# A minibinder against FMN reductase, mutation by mutation

The target was FMN reductase (NADPH) from Hyphomicrobiales.

Target sequence: MSSSRIIAISGSVSLSSNTRVVLEDVLERLSERVEAAVEVIDIGEIAHVLGPTKLRTDAPAEIERLLEAVEGSDLILAGAPVYKGSYPGLFKHFIDLIDYRALVGRPVGLIATGGSDRHALVIEHQLRPLFGFFNARTLPTGVFISTPQHDRGIIIDPLVRARLDALVDEAVEALARHAVAA

Starting binder sequence: SRGETLPEARERAERVVRRILPIANESDARTVEQILKNYDMDDLREARDAVKALQRLLRIIRAAQ

The two are predicted to dock like this:
């Protein structure tokens, strides 16, 4: 009750994803700057329940709780590996279940991981328009991380690290504005 | 944490490195080198971030054991 709620969505279907490691790094940086309750929603961990959920009205309690957590959050961090030039299908399926009015003005940080720099535009061409549909307030700095720029999600490239710092600064600023408006 | 000095943060980094190296393969050791090179160890915030990066590497190595 006394702190911001931050939800990170790890869009990877694999259970030990590099995407999740990056999201946890960002969450740790945020936790040093703001008092926050954090939760990671790992699509890979819930895939077996999420996959067969066709309509929100039929969602198992486990899925419904996660959707409510996203809808009630003060900040979303959406992280996705590139699958076939876009975000994973199961990540999109989870987003499909969110009430279309629930994220108006919601601060959203965008992070993507990919095999090569040729996928760097996935943030601007896929992730940002997805949350733009909801009229979310996507943070200006999106962070794309290619395979040479990290080791198993540990950032080793100094330019990527600087962009993550910028994303964190924007998230802190957005949390301050969101708290006042609420 | 608050109150930590730069020498203390550097010392924490060194302690984590000493836990990594005996169980690290050549690739892990190269990653330690890249962290220490690419993080500005003369800046307190960056030194503390390097400690976190090294701790994550240690956890990853141990999980693979």
């Amino acid at each position: 009750m006394s702190s911001s709620r931050i939800i990170a969505i790890s869009g990877s279907v694999s259970l030990s994803s590099n995407t999740r490691v990056v999201l946890e790094d960002v969450l740790e940086r945020l936790s040093e700057r703001v008092e926050a309750a954090v939760e990671v929603i790992d699509i890979g961990e819930i895939a077996h329940v999420l996959g067969p959920t066709k309509l929100r009205t039929d969602a198992p309690a486990e899925i419904e709780r996660l959707l409510e957590a996203v809808e009630g959050s003060d900040l979303i961090l959406a992280g996705a590996p590139v699958y076939k030039g876009s975000y994973p299908g199961l990540f999109k399926h989870f987003i499909d279940l969110i009430d279309y009015r629930a994220l108006v003005g919601r601060p959203v940080g965008l992070i993507a991981t990919g095999g090569s720099d040729r996928h760097a535009l996935v943030i601007e061409h896929q992730l940002r328009p997805l949350f733009g549909f909801f009229n979310a307030r996507t943070l200006p700095t999106g962070v794309f991380i290619s395979t040479p720029q990290h080791d198993r999600g540990i950032i080793i490239d100094p330019l990527v690290r600087a962009r993550l710092d910028a994303l964190v600064d924007e998230a802190v600023e957005a949390l301050a504005r969101h708290a006042v408006a609420a | 944490s608050r109150g930590e000095t730069l020498p203390e943060a550097r010392e924490r980094a060194e302690r984590v490195v000493r836990r990594i190296l005996p169980i690290a393969n050549e690739s892990d050791a190269r990653t330690v080198e890249q962290i220490l090179k690419n993080y500005d160890m003369d800046d307190l915030r960056e030194a503390r971030d390097a400690v976190k990066a090294l701790q994550r590497l240690l956890r990853i190595i141990r999980a693979a054991q």

All structures and binding outcomes described here came from computation, and none was measured.

## The third helix and the loop before it

The first variant changed Lys52 to Gly in the binder's third helix, where the lysine formed a salt bridge with target Glu32. It scored far below the starting design, which served as the reference, meaning the best design so far and the basis for each new variant. The mutant could not be placed on the target with confidence. Glycine removes the positive charge and also tends to destabilize helices, so either effect may have contributed.

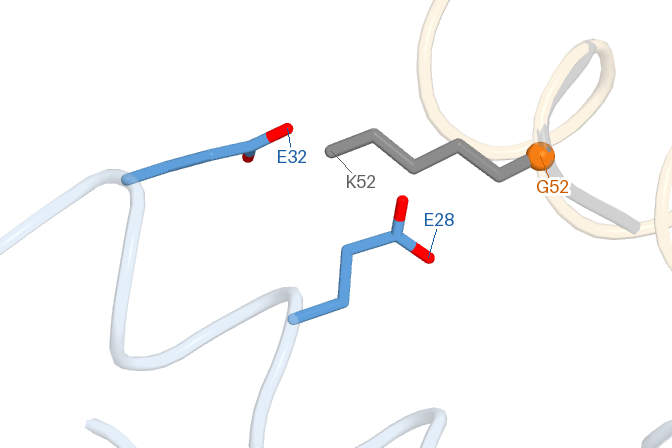
Lys52 to Gly, overlaid on the reference pose near target Glu28 and Glu32, with the old side chain in gray, the new residue in orange and target residues in blue. Throughout, dashed lines are the polar contacts of just the one model drawn; the text counts only contacts that most of the models share.

Next came Tyr39 to Arg, in the binder loop between the second and third helices. The tyrosine made a hydrogen bond to the backbone of target Ile155 and rested against target Arg161. The mutation was predicted to be neutral, and the reference stayed as it was. Arginine still lay against Arg161, but it lost the hydrogen bond and brought its positive charge near target Arg29 and Arg161. Its long side chain may have preserved enough packing to be tolerated in this design.

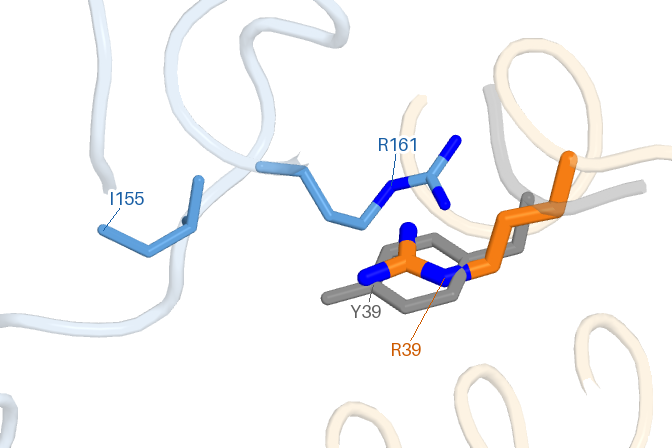
Tyr39 to Arg, with target Ile155 and Arg161.

The mutation Tyr39 to Asp put a short, acidic residue in place of the same ring and its contacts with target Ile155 and Arg161. Predicted affinity fell steeply, and no reliable binding arrangement emerged. A negative charge might seem a natural partner for Arg161, but aspartate probably lacked the reach and packing surface that tyrosine and arginine share.

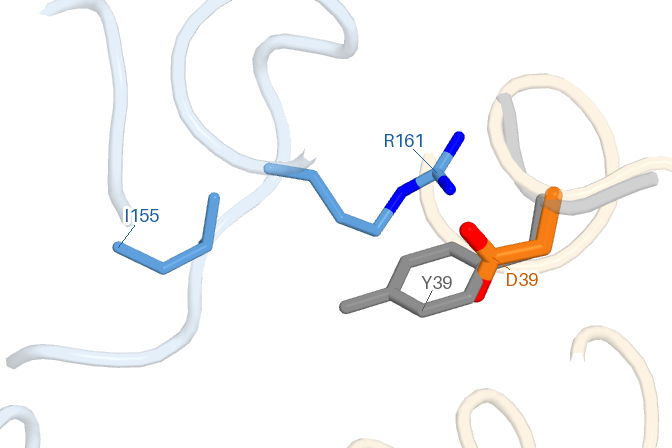
Tyr39 to Asp, overlaid on the reference pose beside target Ile155 and Arg161.

The next variant combined Glu8 to Gln with Ala53 to Met. Glu8, in the binder's first helix, had no consistent contact with the target, while Ala53, in the third, only grazed target Ile154. The modelled interface improved, and this variant became the reference.

Gln8 also made no lasting contact, but Met53 settled against target Ile154 and Ile155. Nearby, binder Tyr39 gained packing against target Ile156 and Pro158, as did binder Asp49 against target Arg161. In exchange, Arg161 lost its hydrogen bond to the backbone of binder Asn38 and its salt bridge with binder Glu46, and binder Arg56 drew away from Ile154. A longer nonpolar side chain covering the isoleucines is the likeliest explanation for the gain, although neither mutation was tested alone.

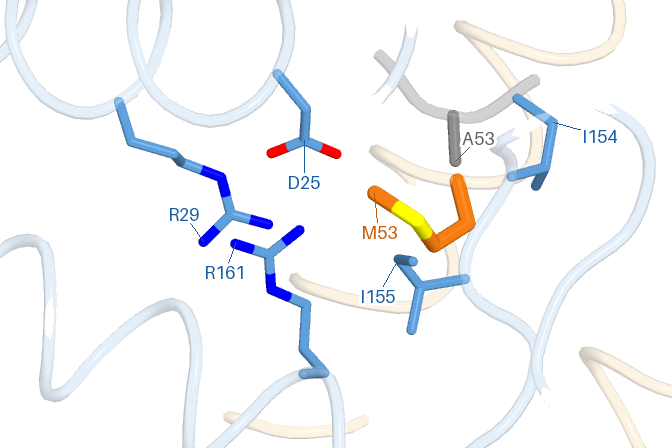
Ala53 to Met, with target Asp25, Arg29, Ile154, Ile155 and Arg161.

## Around the target's isoleucine-rich loop

In the binder's second helix, Gln34 to Arg replaced a residue that lay against target Ile156. The variant scored about level with the reference and was not kept. Arginine retained the Ile156 contact and added a hydrogen bond to the backbone of target Pro148. That bond may have done little more than repay the cost of displacing water and restraining a flexible side chain.

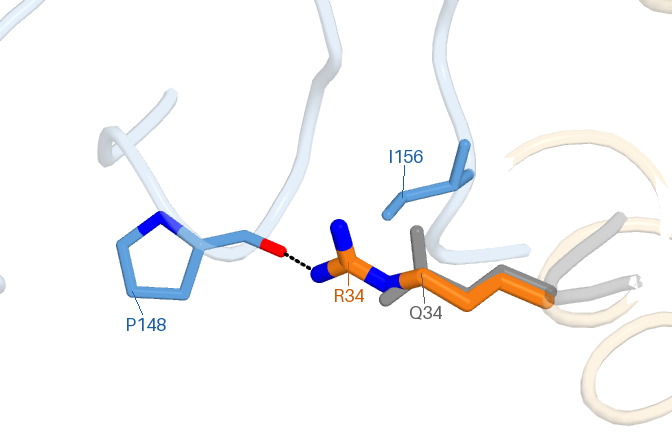
Gln34 to Arg, with target Pro148 and Ile156.

Ile35 to Lys and Tyr39 to Ile were then made together. Binder Ile35, in the second helix, lightly brushed target Ile154 and Ile156. Tyr39 by now touched target Ile156, Pro158 and Arg161 while keeping its hydrogen bond to the Ile155 backbone. The pair was predicted to be strongly deleterious, and the binder's position became uncertain. Lysine may have put a charge into nonpolar surroundings, while isoleucine could supply neither tyrosine's hydroxyl group nor its reach. The effects of the two mutations could not be separated.

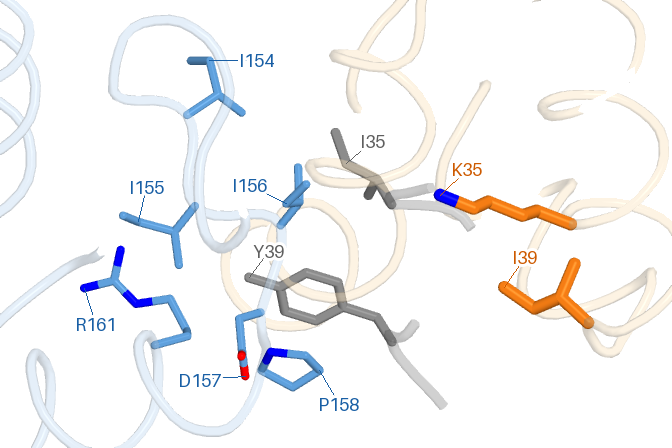
Ile35 to Lys and Tyr39 to Ile, overlaid on the reference pose beside target Ile154 through Pro158 and Arg161.

Toward the end of the binder's third helix, Ile60 to Met altered a side chain that sat against target Arg152 and Ile154. Predicted affinity rose, and Met60 joined Gln8 and Met53 in the reference. Methionine touched the same target residues, while elsewhere binder Asn38 lost its contact with target Pro158. These contacts do not explain the gain. Possibly the unbranched side chain fitted the surface more easily, and methionine generally suits a helix better than isoleucine does.

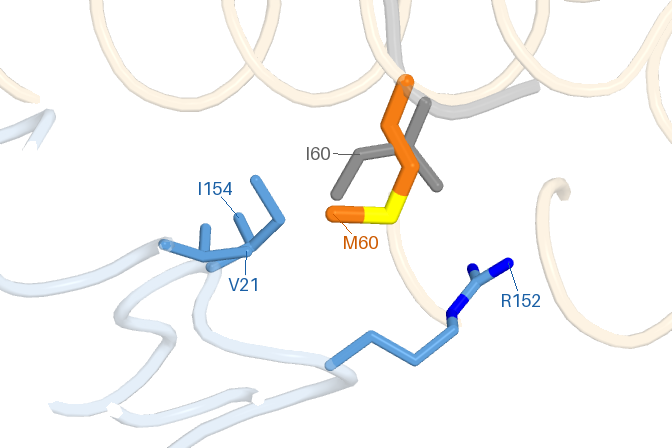
Ile60 to Met, with target Val21, Arg152 and Ile154.

Asn38 to Tyr changed the end of the binder's second helix, where the asparagine formed a hydrogen bond with the backbone of target Ile156. The modelled interface deteriorated sharply.

Tyr38 gave up that bond, leaning instead on target Pro158 and bonding through its own backbone to target Arg161. Binder Tyr39 lost its packing against Ile156 and Pro158, and binder Asp49 no longer lay against Arg161. There were gains too: binder Arg45 and Glu46 formed salt bridges with target Asp165 and Arg161, respectively, and binder Arg56 touched target Ile154 again. The bulky ring probably shifted the binder out of a close fit, for which the new salt bridges were poor compensation.

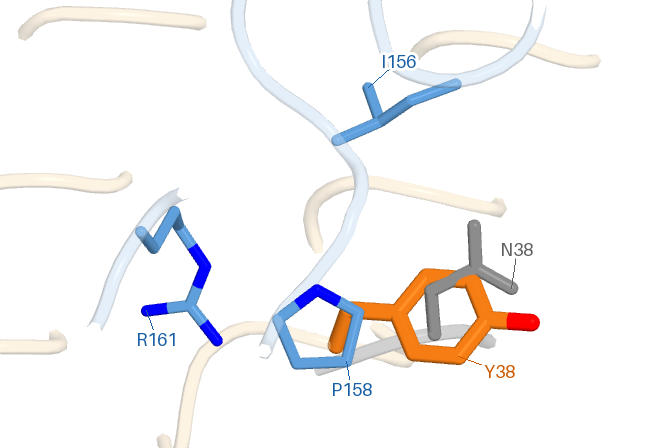
Asn38 to Tyr, with target Ile156, Pro158 and Arg161.

## The acidic face of a target helix

The mutation Arg56 to Thr shortened a side chain in the binder's third helix. The arginine formed salt bridges with target Asp25 and Glu28, lay against Asp25 and made a hydrogen bond to the backbone of target Val21. This variant scored far below the reference. Threonine made only glancing contact with target Val21, Asp25 and Ile154, although binder Leu57 gained packing against Ile154. The position apparently needed arginine's length and positive charge to engage this acidic surface.

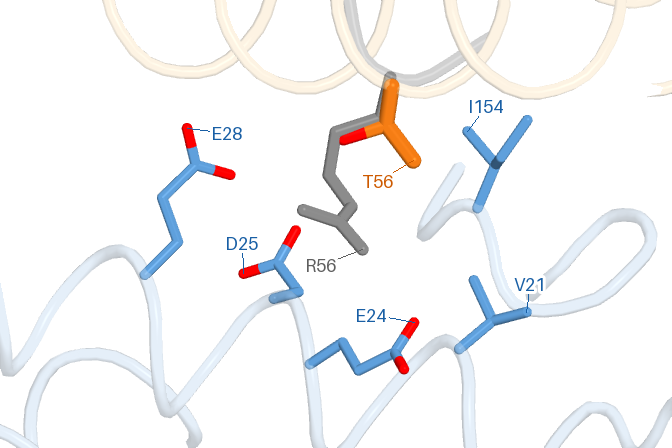
Arg56 to Thr, with target Val21, Glu24, Asp25, Glu28 and Ile154.

## The binder loop beside target Arg161

Tyr39 to Arg was tried again, now in a binder carrying Gln8, Met53 and Met60. Here the tyrosine bonded to the backbone of target Ile155 and nestled against target Ile156, Pro158 and Arg161. Predicted affinity fell sharply, and the complex could not be modelled with confidence. The same mutation had been neutral in the starting design, where tyrosine lacked the Ile156 and Pro158 contacts. The interface had plausibly come to depend more on the ring, which shows why a result from one background may not transfer to another.

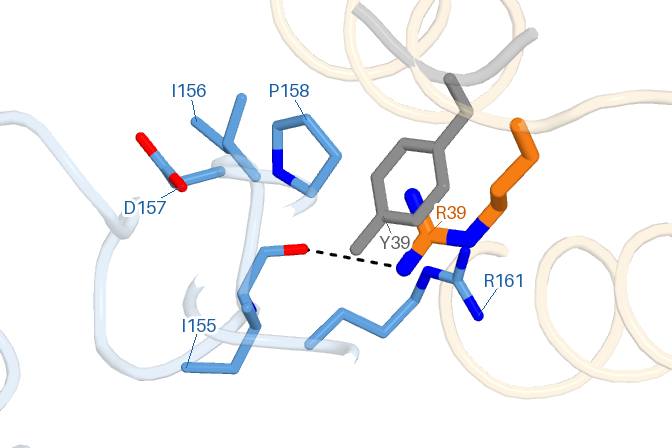
Tyr39 to Arg, with target Ile155 through Pro158 and Arg161.

With Tyr39 to Glu, an acid longer than aspartate replaced the ring lying between the target loop and target Arg161. The mutation was predicted to be highly deleterious, leaving no dependable picture of the complex. As with aspartate, the chance to pair with Arg161 seemed insufficient to replace tyrosine's packing and hydrogen bond.

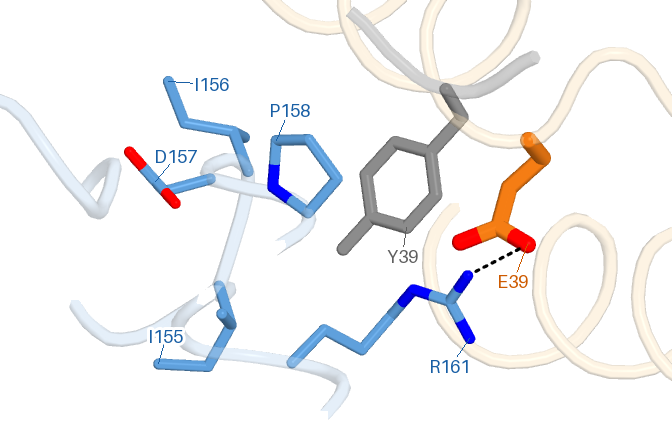
Tyr39 to Glu, with target Ile155 through Pro158 and Arg161.

Tyr39 to Leu placed a purely nonpolar side chain where tyrosine had touched target Ile156, Pro158 and Arg161 and bonded to Ile155. The variant scored far below the reference, and its placement on the target was unresolved. Hydrophobic character alone was apparently not enough, perhaps because leucine is shorter than tyrosine, has no flat face and cannot make a side-chain hydrogen bond.

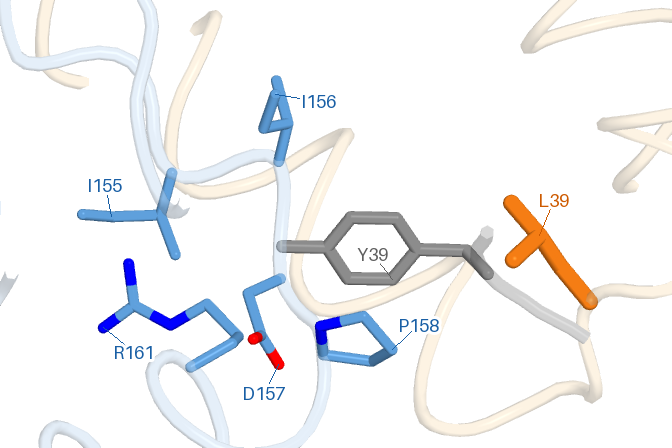
Tyr39 to Leu, overlaid on the reference pose beside target Ile155 through Pro158 and Arg161.

## The helix faces near target Ile154

In the binder's third helix, Leu57 to Ile changed the shape of a side chain without changing its size. The leucine only skimmed target Asp151, Arg152 and Ile154. The modelled interface deteriorated markedly.

Ile57 made firmer contact with Ile154, but binder Asn38 lost its hydrogen bond to target Ile156, binder Tyr39 left target Pro158, and binder Lys52 no longer rested on target Arg29. Binder Asp28 also came near the like charge of target Asp151. New salt bridges from binder Arg45 to target Asp165 and from binder Asp49 to target Arg161 did not make up the difference. Isoleucine branches closer to the backbone, which may have disturbed the packing of the binder's helices and altered their seating on the target.

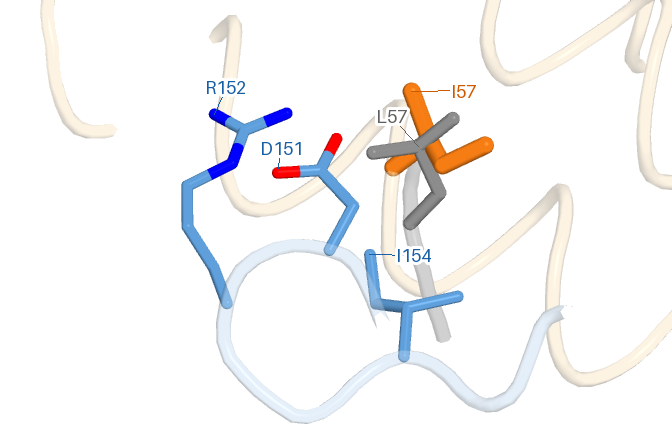
Leu57 to Ile, with target Asp151, Arg152 and Ile154.

Gln34 to Phe and Ile35 to Tyr together introduced neighboring aromatic rings into the binder's second helix. Gln34 had rested on target Ile156, and Ile35 had made slight contact with target Ile154 and Ile156. Predicted affinity fell a long way, with no trustworthy bound structure to inspect. The rings may have crowded the target loop or the binder's own core. Both variants that replaced Ile35 fared badly, but each carried another mutation, so the importance of Ile35 remained uncertain.

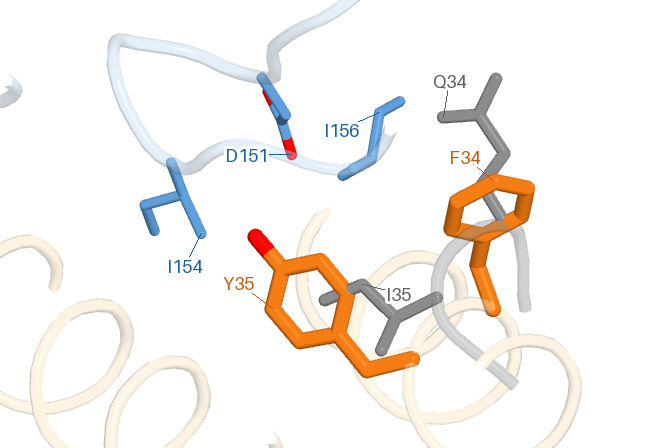
Gln34 to Phe and Ile35 to Tyr, with target Asp151, Ile154 and Ile156.

## The charged patch at target Glu32

Lys52 to Arg exchanged one positive binder residue for another. In the reference, the lysine formed a salt bridge with target Glu32 and lay against target Arg29 despite their like charges. The mutation was predicted to be beneficial, and the variant became the reference. Arginine kept the same partners, so the contacts alone do not account for the improvement. Its broad, flat guanidinium group may have paired better with Glu32 or stacked more comfortably against Arg29. Together with the glycine result, this suggested a preference for a long, positive side chain.

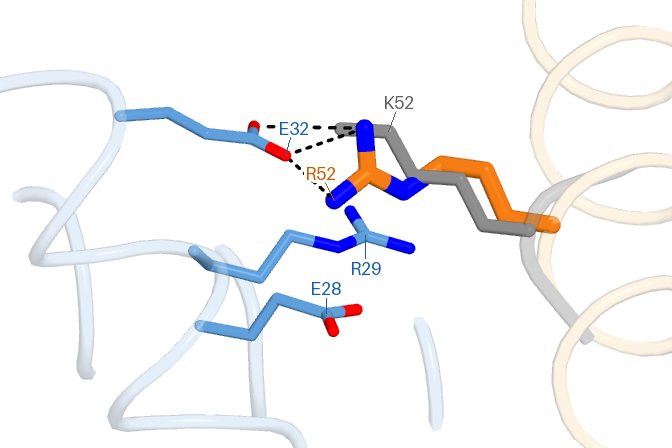
Lys52 to Arg, with target Glu28, Arg29 and Glu32.

## The interface as a whole

The best design carried Glu8 to Gln, Lys52 to Arg, Ala53 to Met and Ile60 to Met. It scored far above the starting design, and its interface was predicted with confidence.

Final binder sequence: SRGETLPQARERAERVVRRILPIANESDARTVEQILKNYDMDDLREARDAVRMLQRLLRMIRAAQ

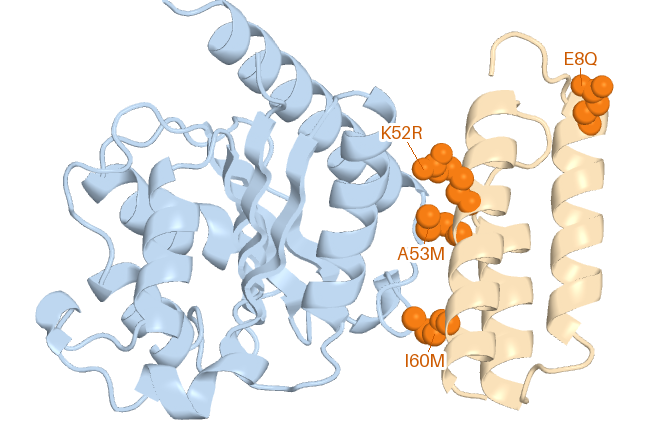
The final complex, with the target in pale blue, the binder in pale orange and the side chains that differ from the start as orange spheres.

The predictions favored a binder that covered the target's isoleucine-rich loop with nonpolar side chains while hydrogen bonding to its backbone. Flexible methionines at binder positions 53 and 60 suited the surface around target Ile154, although Met53 was only tested alongside Gln8. Binder Asn38 supplied a compact amide for the Ile156 backbone, and binder Tyr39 combined a bond to the Ile155 backbone with broad aromatic packing. Binder Asp28 and Thr31 engaged target Arg152 and Asp151, respectively, but were never varied.

Along the target's acidic helix, the predictions favored long, positive side chains: binder Arg52 for target Glu32, and binder Arg56 for target Asp25 and Glu28. Binder Arg59, which went untested, also paired with Glu28.

The models disfavored small residues at binder positions 52 and 56, a bulky ring at 38, paired aromatics at 34 and 35, isoleucine at 57 and, once the ring was more fully packed, every replacement tried for Tyr39. Extra salt bridges elsewhere did not rescue predicted affinity when the fit of Asn38 and Tyr39 against the target loop was disturbed.